Scientist: The target is large subunit ribosomal protein L25 from Anaerobranca.

Target sequence: MGEIVLKAERRLKKKPNFLPGVVYGKNFTSTPVNFDLKDVKKILSSSGEKAKVQLEFENNNYSGVIKEVQWDLLNKDKPIHMDVYVVPKNEIITLNIPVIFTGIEELHGKRLILQTFKDEIEVKGKLEDIPEKIVINVSDKQKGDFIKAKDLPIPSNVVLKDSEEEIIGEILEVDTIDDTDDTTNEEKVQ

Starting minibinder sequence: QEFAEYFKGMDLKEFIRFMRAMYRQMIEMAEENGESEEEVEEEFMKEFFKNLSQYLDVKEELENQ

Predicted starting complex, target first:
Amino acid sequence: MGEIVLKAERRLKKKPNFLPGVVYGKNFTSTPVNFDLKDVKKILSSSGEKAKVQLEFENNNYSGVIKEVQWDLLNKDKPIHMDVYVVPKNEIITLNIPVIFTGIEELHGKRLILQTFKDEIEVKGKLEDIPEKIVINVSDKQKGDFIKAKDLPIPSNVVLKDSEEEIIGEILEVDTIDDTDDTTNEEKVQ
Amino acid sequence: QEFAEYFKGMDLKEFIRFMRAMYRQMIEMAEENGESEEEVEEEFMKEFFKNLSQYLDVKEELENQ
């Protein structure tokens, strides 16, 4: 679901306010382009270097993913080149997408914590069907509960590629009941 | 020919990045076409030297203008 449009044009030479790059795909000849720098900055700041994008090129729209951003050696906040892979409309692809946990504060109030073992999952589907992230609320979990890949709210038109039984996280109890108020010990030798 | 107009405005680093993208495209197609990595590498080296020769010719022509 790439909502930000990335405008591009063929690059015969570099232009001010444009980022040079290349677009390519299985049925998309590798083409040097100039990306609209405003669009690039918006995408990088909101979605990162591996974002899904909606590429606008020669009056057509394509779904794509950023494959690589090269940064200036001396100014590490300045991109100097970007590669975008164009995904055909009906192509089934495999991507890793992040898992975001919510409800952590409620767990802490119950003296429980979430131990995470993975922060992303591998899914397969059409790019338009693959969400940017999976959000799971853990506020109602109990001590000893596992969060497995099958428990994640994966859209029905997307296939989970990780094992369904793979452990993503575990709910643990904090052993210490209060904030270290055993006064017969190391803090004071009495 | 196909890429010659693009080469006029490329420096060497940009040319290398362009060829790298072409290689990545070939790898993506190879999985669908059932080609081995060795077959893709052979085909890419042919494309690389062809495009490099054209790139150098374009740059030499521009230097002589």

Colleague: All structures and changes in binding here are computed, not measured in a laboratory.

Scientist: What does p.Arg17Phe, in the binder's second helix, do?

Colleague: It is predicted to improve binding. Arg17 rests against the target's His81, whereas Phe17 also reaches the target's Gln70 and Ile80. An aromatic ring probably covers this partly nonpolar strand surface better than a flexible, charged side chain. This candidate becomes the baseline, the design on which further changes are made.

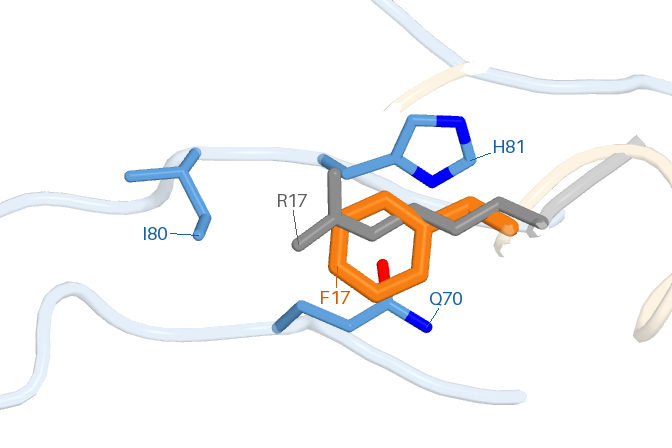
Close-up of p.Arg17Phe, with the old side chain gray, the new one orange, and target residues Gln70, Ile80 and His81 blue. Only one of the repeated predictions is pictured each time, with dashes for its possible hydrogen bonds; the text counts only contacts that most of the models share.

Scientist: And p.Phe18Ile, next door?

Colleague: Predicted affinity falls sharply. Phe18 lies against the target's Val22, Ser30 and Pro32, and with isoleucine the binder cannot be placed reliably. Both residues are hydrophobic, so the ring's reach and flat shape may be what matters. Phe18 stays.

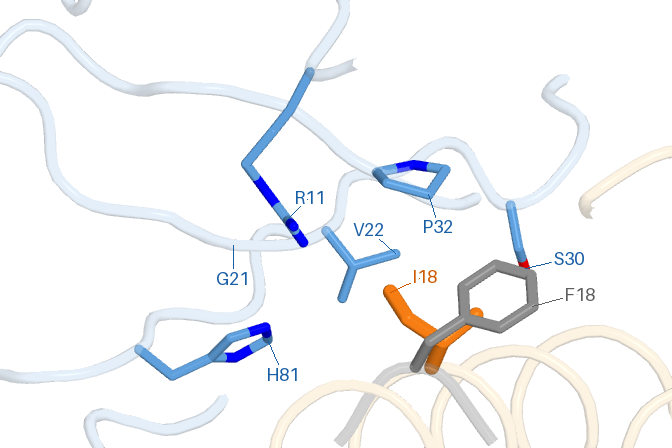
The p.Phe18Ile change, with target residues including Val22, Ser30 and Pro32.

Scientist: Farther along that helix, how does p.Met29Gln fare?

Colleague: This candidate is expected to be a stronger binder. Met29 leans on the target's Lys26, while Gln29 only grazes that lysine and the adjacent Asn27. The binder's Glu32 also loses its salt bridge to the lysine, so the contacts do not explain the gain. Gln29 joins Phe17 in the baseline.

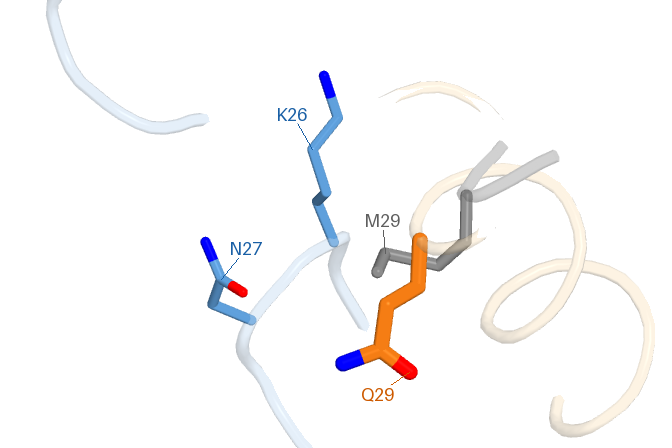
The p.Met29Gln change beside target Lys26 and Asn27.

Scientist: What about p.Gln25Glu, one turn back?

Colleague: It is predicted to impair binding severely. Both side chains sit against the target's Tyr24, but glutamine hydrogen bonds to the backbone of target Gly25, while glutamate bonds to target Ser30. Glutamate lacks the amide's hydrogen bond donor, and its charge is probably costly so close to the target's backbone. New salt bridges elsewhere do not compensate, and Gln25 is kept.

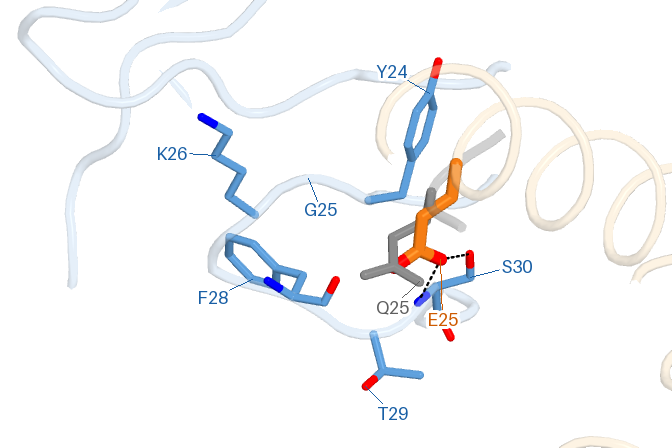
The p.Gln25Glu change, with target residues including Tyr24, Gly25 and Ser30.

Scientist: What happens with p.Glu14Lys, early in the second helix?

Colleague: The change is computed to be highly unfavorable. The binder's Glu14 forms salt bridges with the target's Arg11 and Lys14, and reversing its charge leaves no dependable model of the complex. Losing those pairs, perhaps with added repulsion, is the likely cause. The baseline holds.

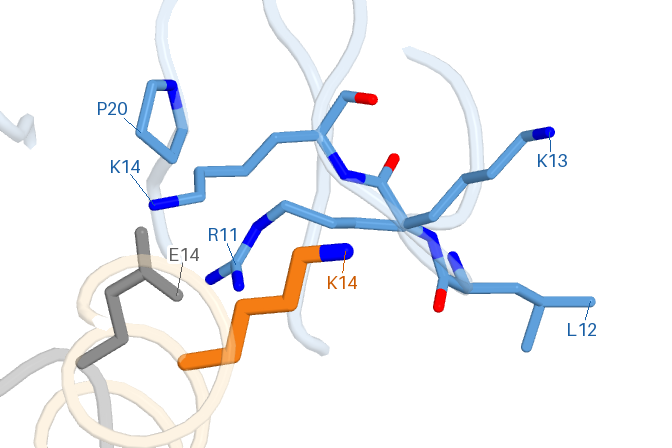
The p.Glu14Lys variant laid onto the earlier design's pose, near target residues including Arg11 and Lys14.

Scientist: In the first helix, what does p.Gly9Asp do?

Colleague: Predicted affinity rises. Gly9 hardly reaches the target's Leu12 and Lys13. Asp9 settles against target Lys13 and engages target Lys14 through a salt bridge and hydrogen bonds involving the backbones. The binder's Asp11 gives up its own bridge to that lysine, but an acid at position 9 appears to grip this basic loop better. Asp9 is carried forward with Phe17 and Gln29.

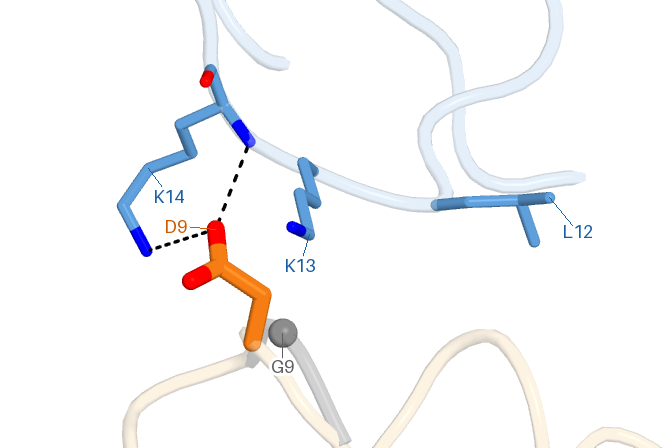
The p.Gly9Asp change beside target Leu12, Lys13 and Lys14.

Scientist: How does p.Phe18Tyr compare with that baseline?

Colleague: It is predicted to weaken binding. Tyr18 meets the same target residues as phenylalanine, Val22, Ser30 and Pro32, although the binder's Gln1 loses touch with target Thr29. The contacts offer no clear cause, but the added hydroxyl may sit poorly in this largely nonpolar patch. Phenylalanine remains.

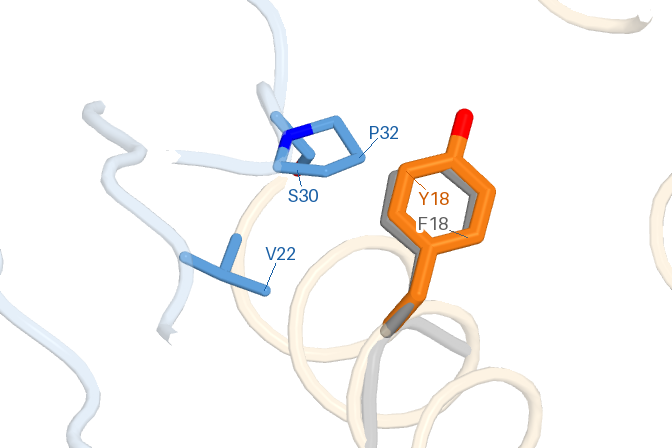
The p.Phe18Tyr change with target Val22, Ser30 and Pro32.

Scientist: And p.Glu14Ser?

Colleague: That candidate is expected to be a much weaker binder. Serine cannot form the salt bridges to the target's Arg11 and Lys14, and the binder's placement again becomes uncertain. Since a neutral residue also does badly, repulsion alone is unlikely to explain the lysine result. The acid itself seems important, and it stays.

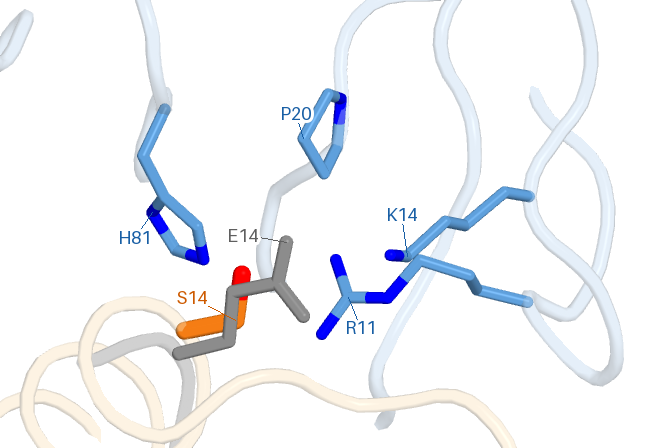
The p.Glu14Ser change with target Arg11, Lys14, Pro20 and His81.

Scientist: What comes of p.Glu32Asp, late in the second helix?

Colleague: Predicted affinity is about the same. The shorter acid keeps both the packing and the salt bridge with the target's Lys26, though it lies near the like charge of target Glu91. Side chain length seems to matter little here, and the baseline keeps Glu32.

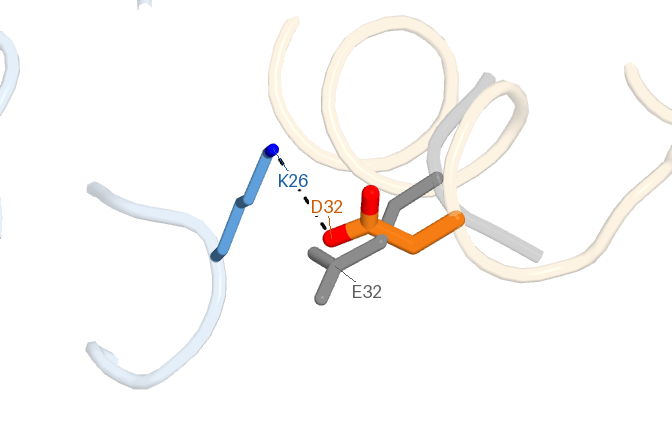
The p.Glu32Asp change beside target Lys26.

Scientist: Back in the first helix, what about p.Tyr6Trp?

Colleague: It is computed to be unfavorable. Tyr6 hydrogen bonds to the target's Arg10 and nestles among that residue, Arg11, Leu12 and Pro32. Trp6 instead contacts target Thr31 and Pro32, without the hydrogen bond. Among other shifts, the binder's Asp9 gains packing, but its Glu14 loses the bridge to target Arg11. The larger ring probably cannot fit where tyrosine does, so Tyr6 is retained.

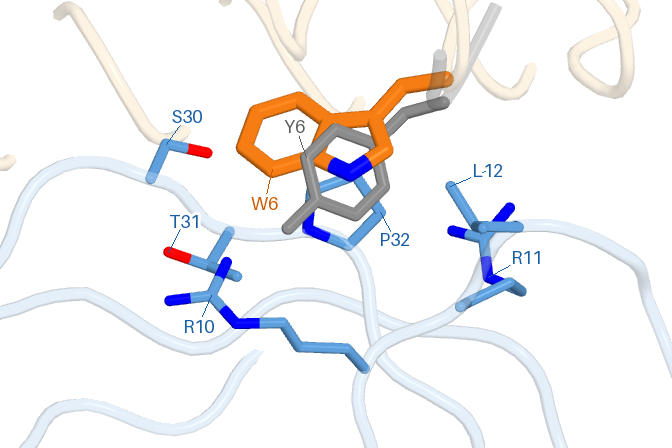
The p.Tyr6Trp change, with target residues including Arg10, Thr31 and Pro32.

Scientist: How does p.Glu28Ala, in the second helix, turn out?

Colleague: It is predicted to leave binding essentially unchanged. Glu28 touches the target's Lys26 and Tyr85 but sits near target Glu91, while alanine keeps only the lysine contact. Lost packing and relief from repulsion may cancel. The change is not adopted.

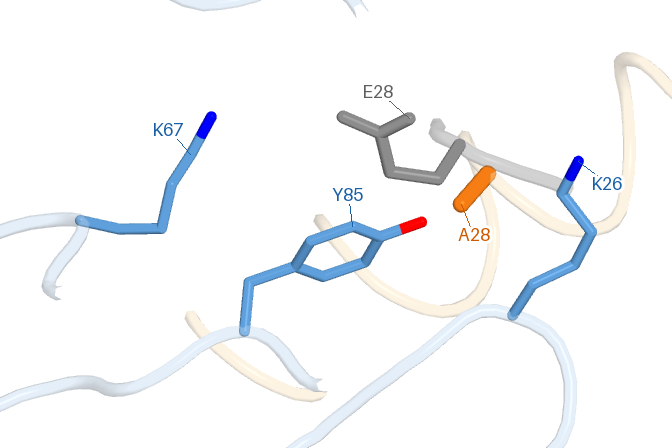
The p.Glu28Ala change with target Lys26, Lys67 and Tyr85.

Scientist: And p.Arg24Glu, in the middle of that helix?

Colleague: Predicted affinity falls steeply. The binder's Arg24 lies against the target's Tyr24 and forms salt bridges with target Glu68 and Asp83. Glutamate still touches the tyrosine and hydrogen bonds to it, but both bridges vanish, as do those made by the binder's Asp9 and Glu32. This acidic patch appears to need a positive partner, so Arg24 stays.

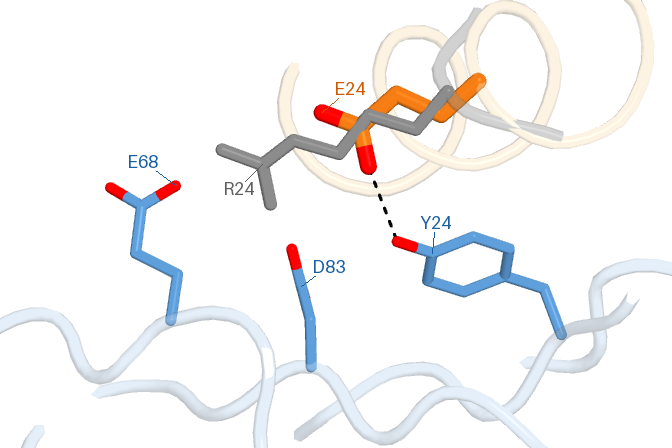
The p.Arg24Glu change with target Tyr24, Glu68 and Asp83.

Scientist: What does p.Phe17Trp do?

Colleague: It is computed to be roughly neutral. Tryptophan covers the same target residues as phenylalanine: Gln70, Ile80 and His81. The site seems to accept either ring without rewarding extra bulk. The baseline retains Phe17.

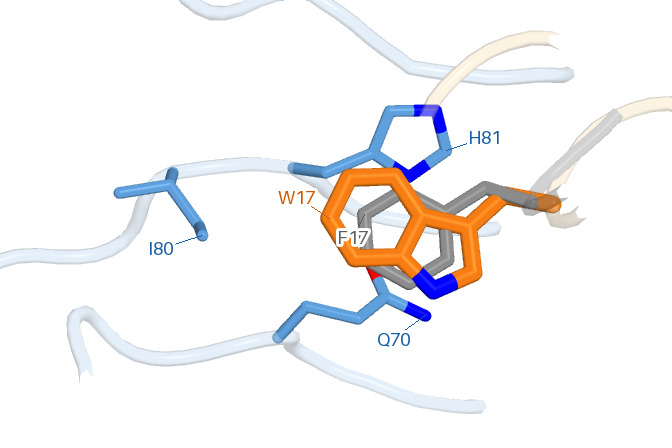
The p.Phe17Trp change with target Gln70, Ile80 and His81.

Scientist: What about p.Phe18Val?

Colleague: It is predicted to weaken binding greatly. Valine reaches only the target's Pro32, losing Val22 and Ser30. Nearby, the binder's Phe3 shifts, and its Asp11 replaces Asp9 in the salt bridge to target Lys14. As with isoleucine, a smaller, branched side chain probably cannot fill the ring's place, and such branching also suits helices less well. Phe18 is kept.

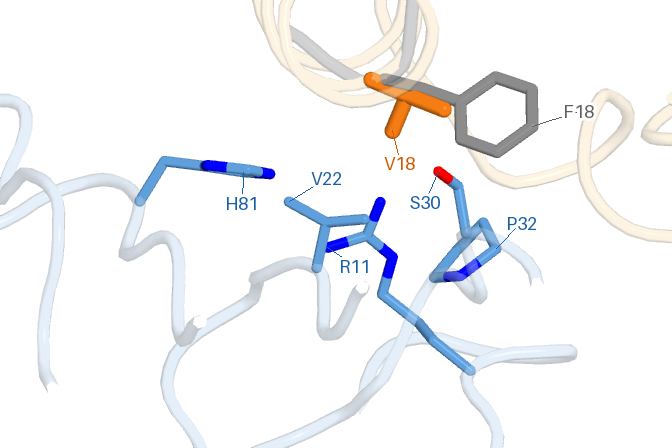
The p.Phe18Val change, with target residues including Val22, Ser30 and Pro32.

Scientist: How does p.Glu32Gly fare?

Colleague: Predicted affinity holds about level. Glycine gives up the salt bridge to the target's Lys26 and scarcely contacts it. That bridge probably contributes little, as is common for ion pairs exposed to water. The baseline is unchanged.

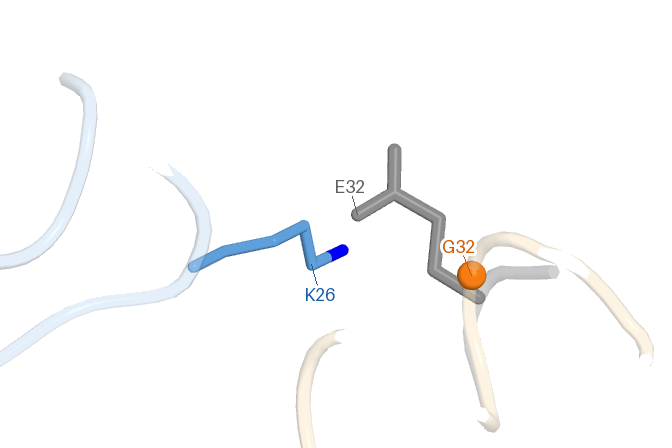
The p.Glu32Gly change beside target Lys26.

Scientist: Which design is best overall?

Colleague: The one carrying p.Gly9Asp/p.Arg17Phe/p.Met29Gln. It is expected to be a much stronger binder than the starting design, and its interface is modelled with confidence. In this model Gln29 rests against the target's Lys26 and hydrogen bonds to its backbone, which may account for its benefit.

Final sequence: QEFAEYFKDMDLKEFIFFMRAMYRQMIEQAEENGESEEEVEEEFMKEFFKNLSQYLDVKEELENQ

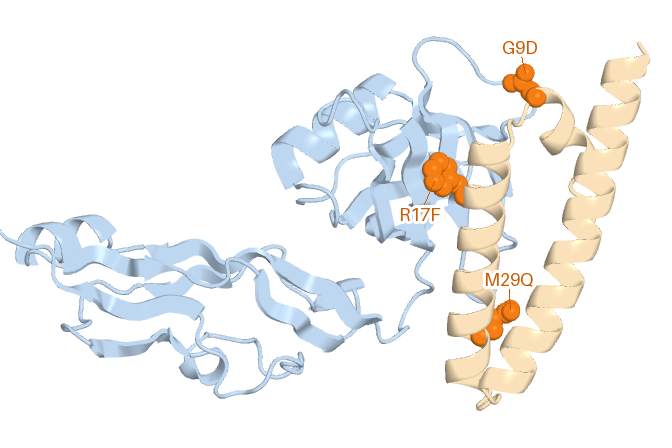
The whole final complex, with the target pale blue, the binder pale orange, and the side chains changed by p.Gly9Asp/p.Arg17Phe/p.Met29Gln as orange spheres.

Scientist: So what does this target want from a binder?

Colleague: The predictions favor an aromatic center flanked by matched charges. Binder position 18 prefers phenylalanine against the target's Val22, Ser30 and Pro32, while position 17 accepts phenylalanine or tryptophan over target Gln70, Ile80 and His81. Acids at binder positions 9 and 14 suit the target's basic loop around Arg11 and Lys14, and arginine at position 24 suits target Glu68 and Asp83. Tyrosine at binder position 6 and glutamines at 25 and 29 are favored too, probably because they combine packing with hydrogen bonds. Positions 28 and 32 tolerate the smaller residues tried.

The changes to avoid in the binder, according to the predictions, are losing the acid at 14, placing an acid at 24 or 25, and putting isoleucine or valine at 18. Tyrosine at 18 and tryptophan at 6 carry smaller but clear predicted costs.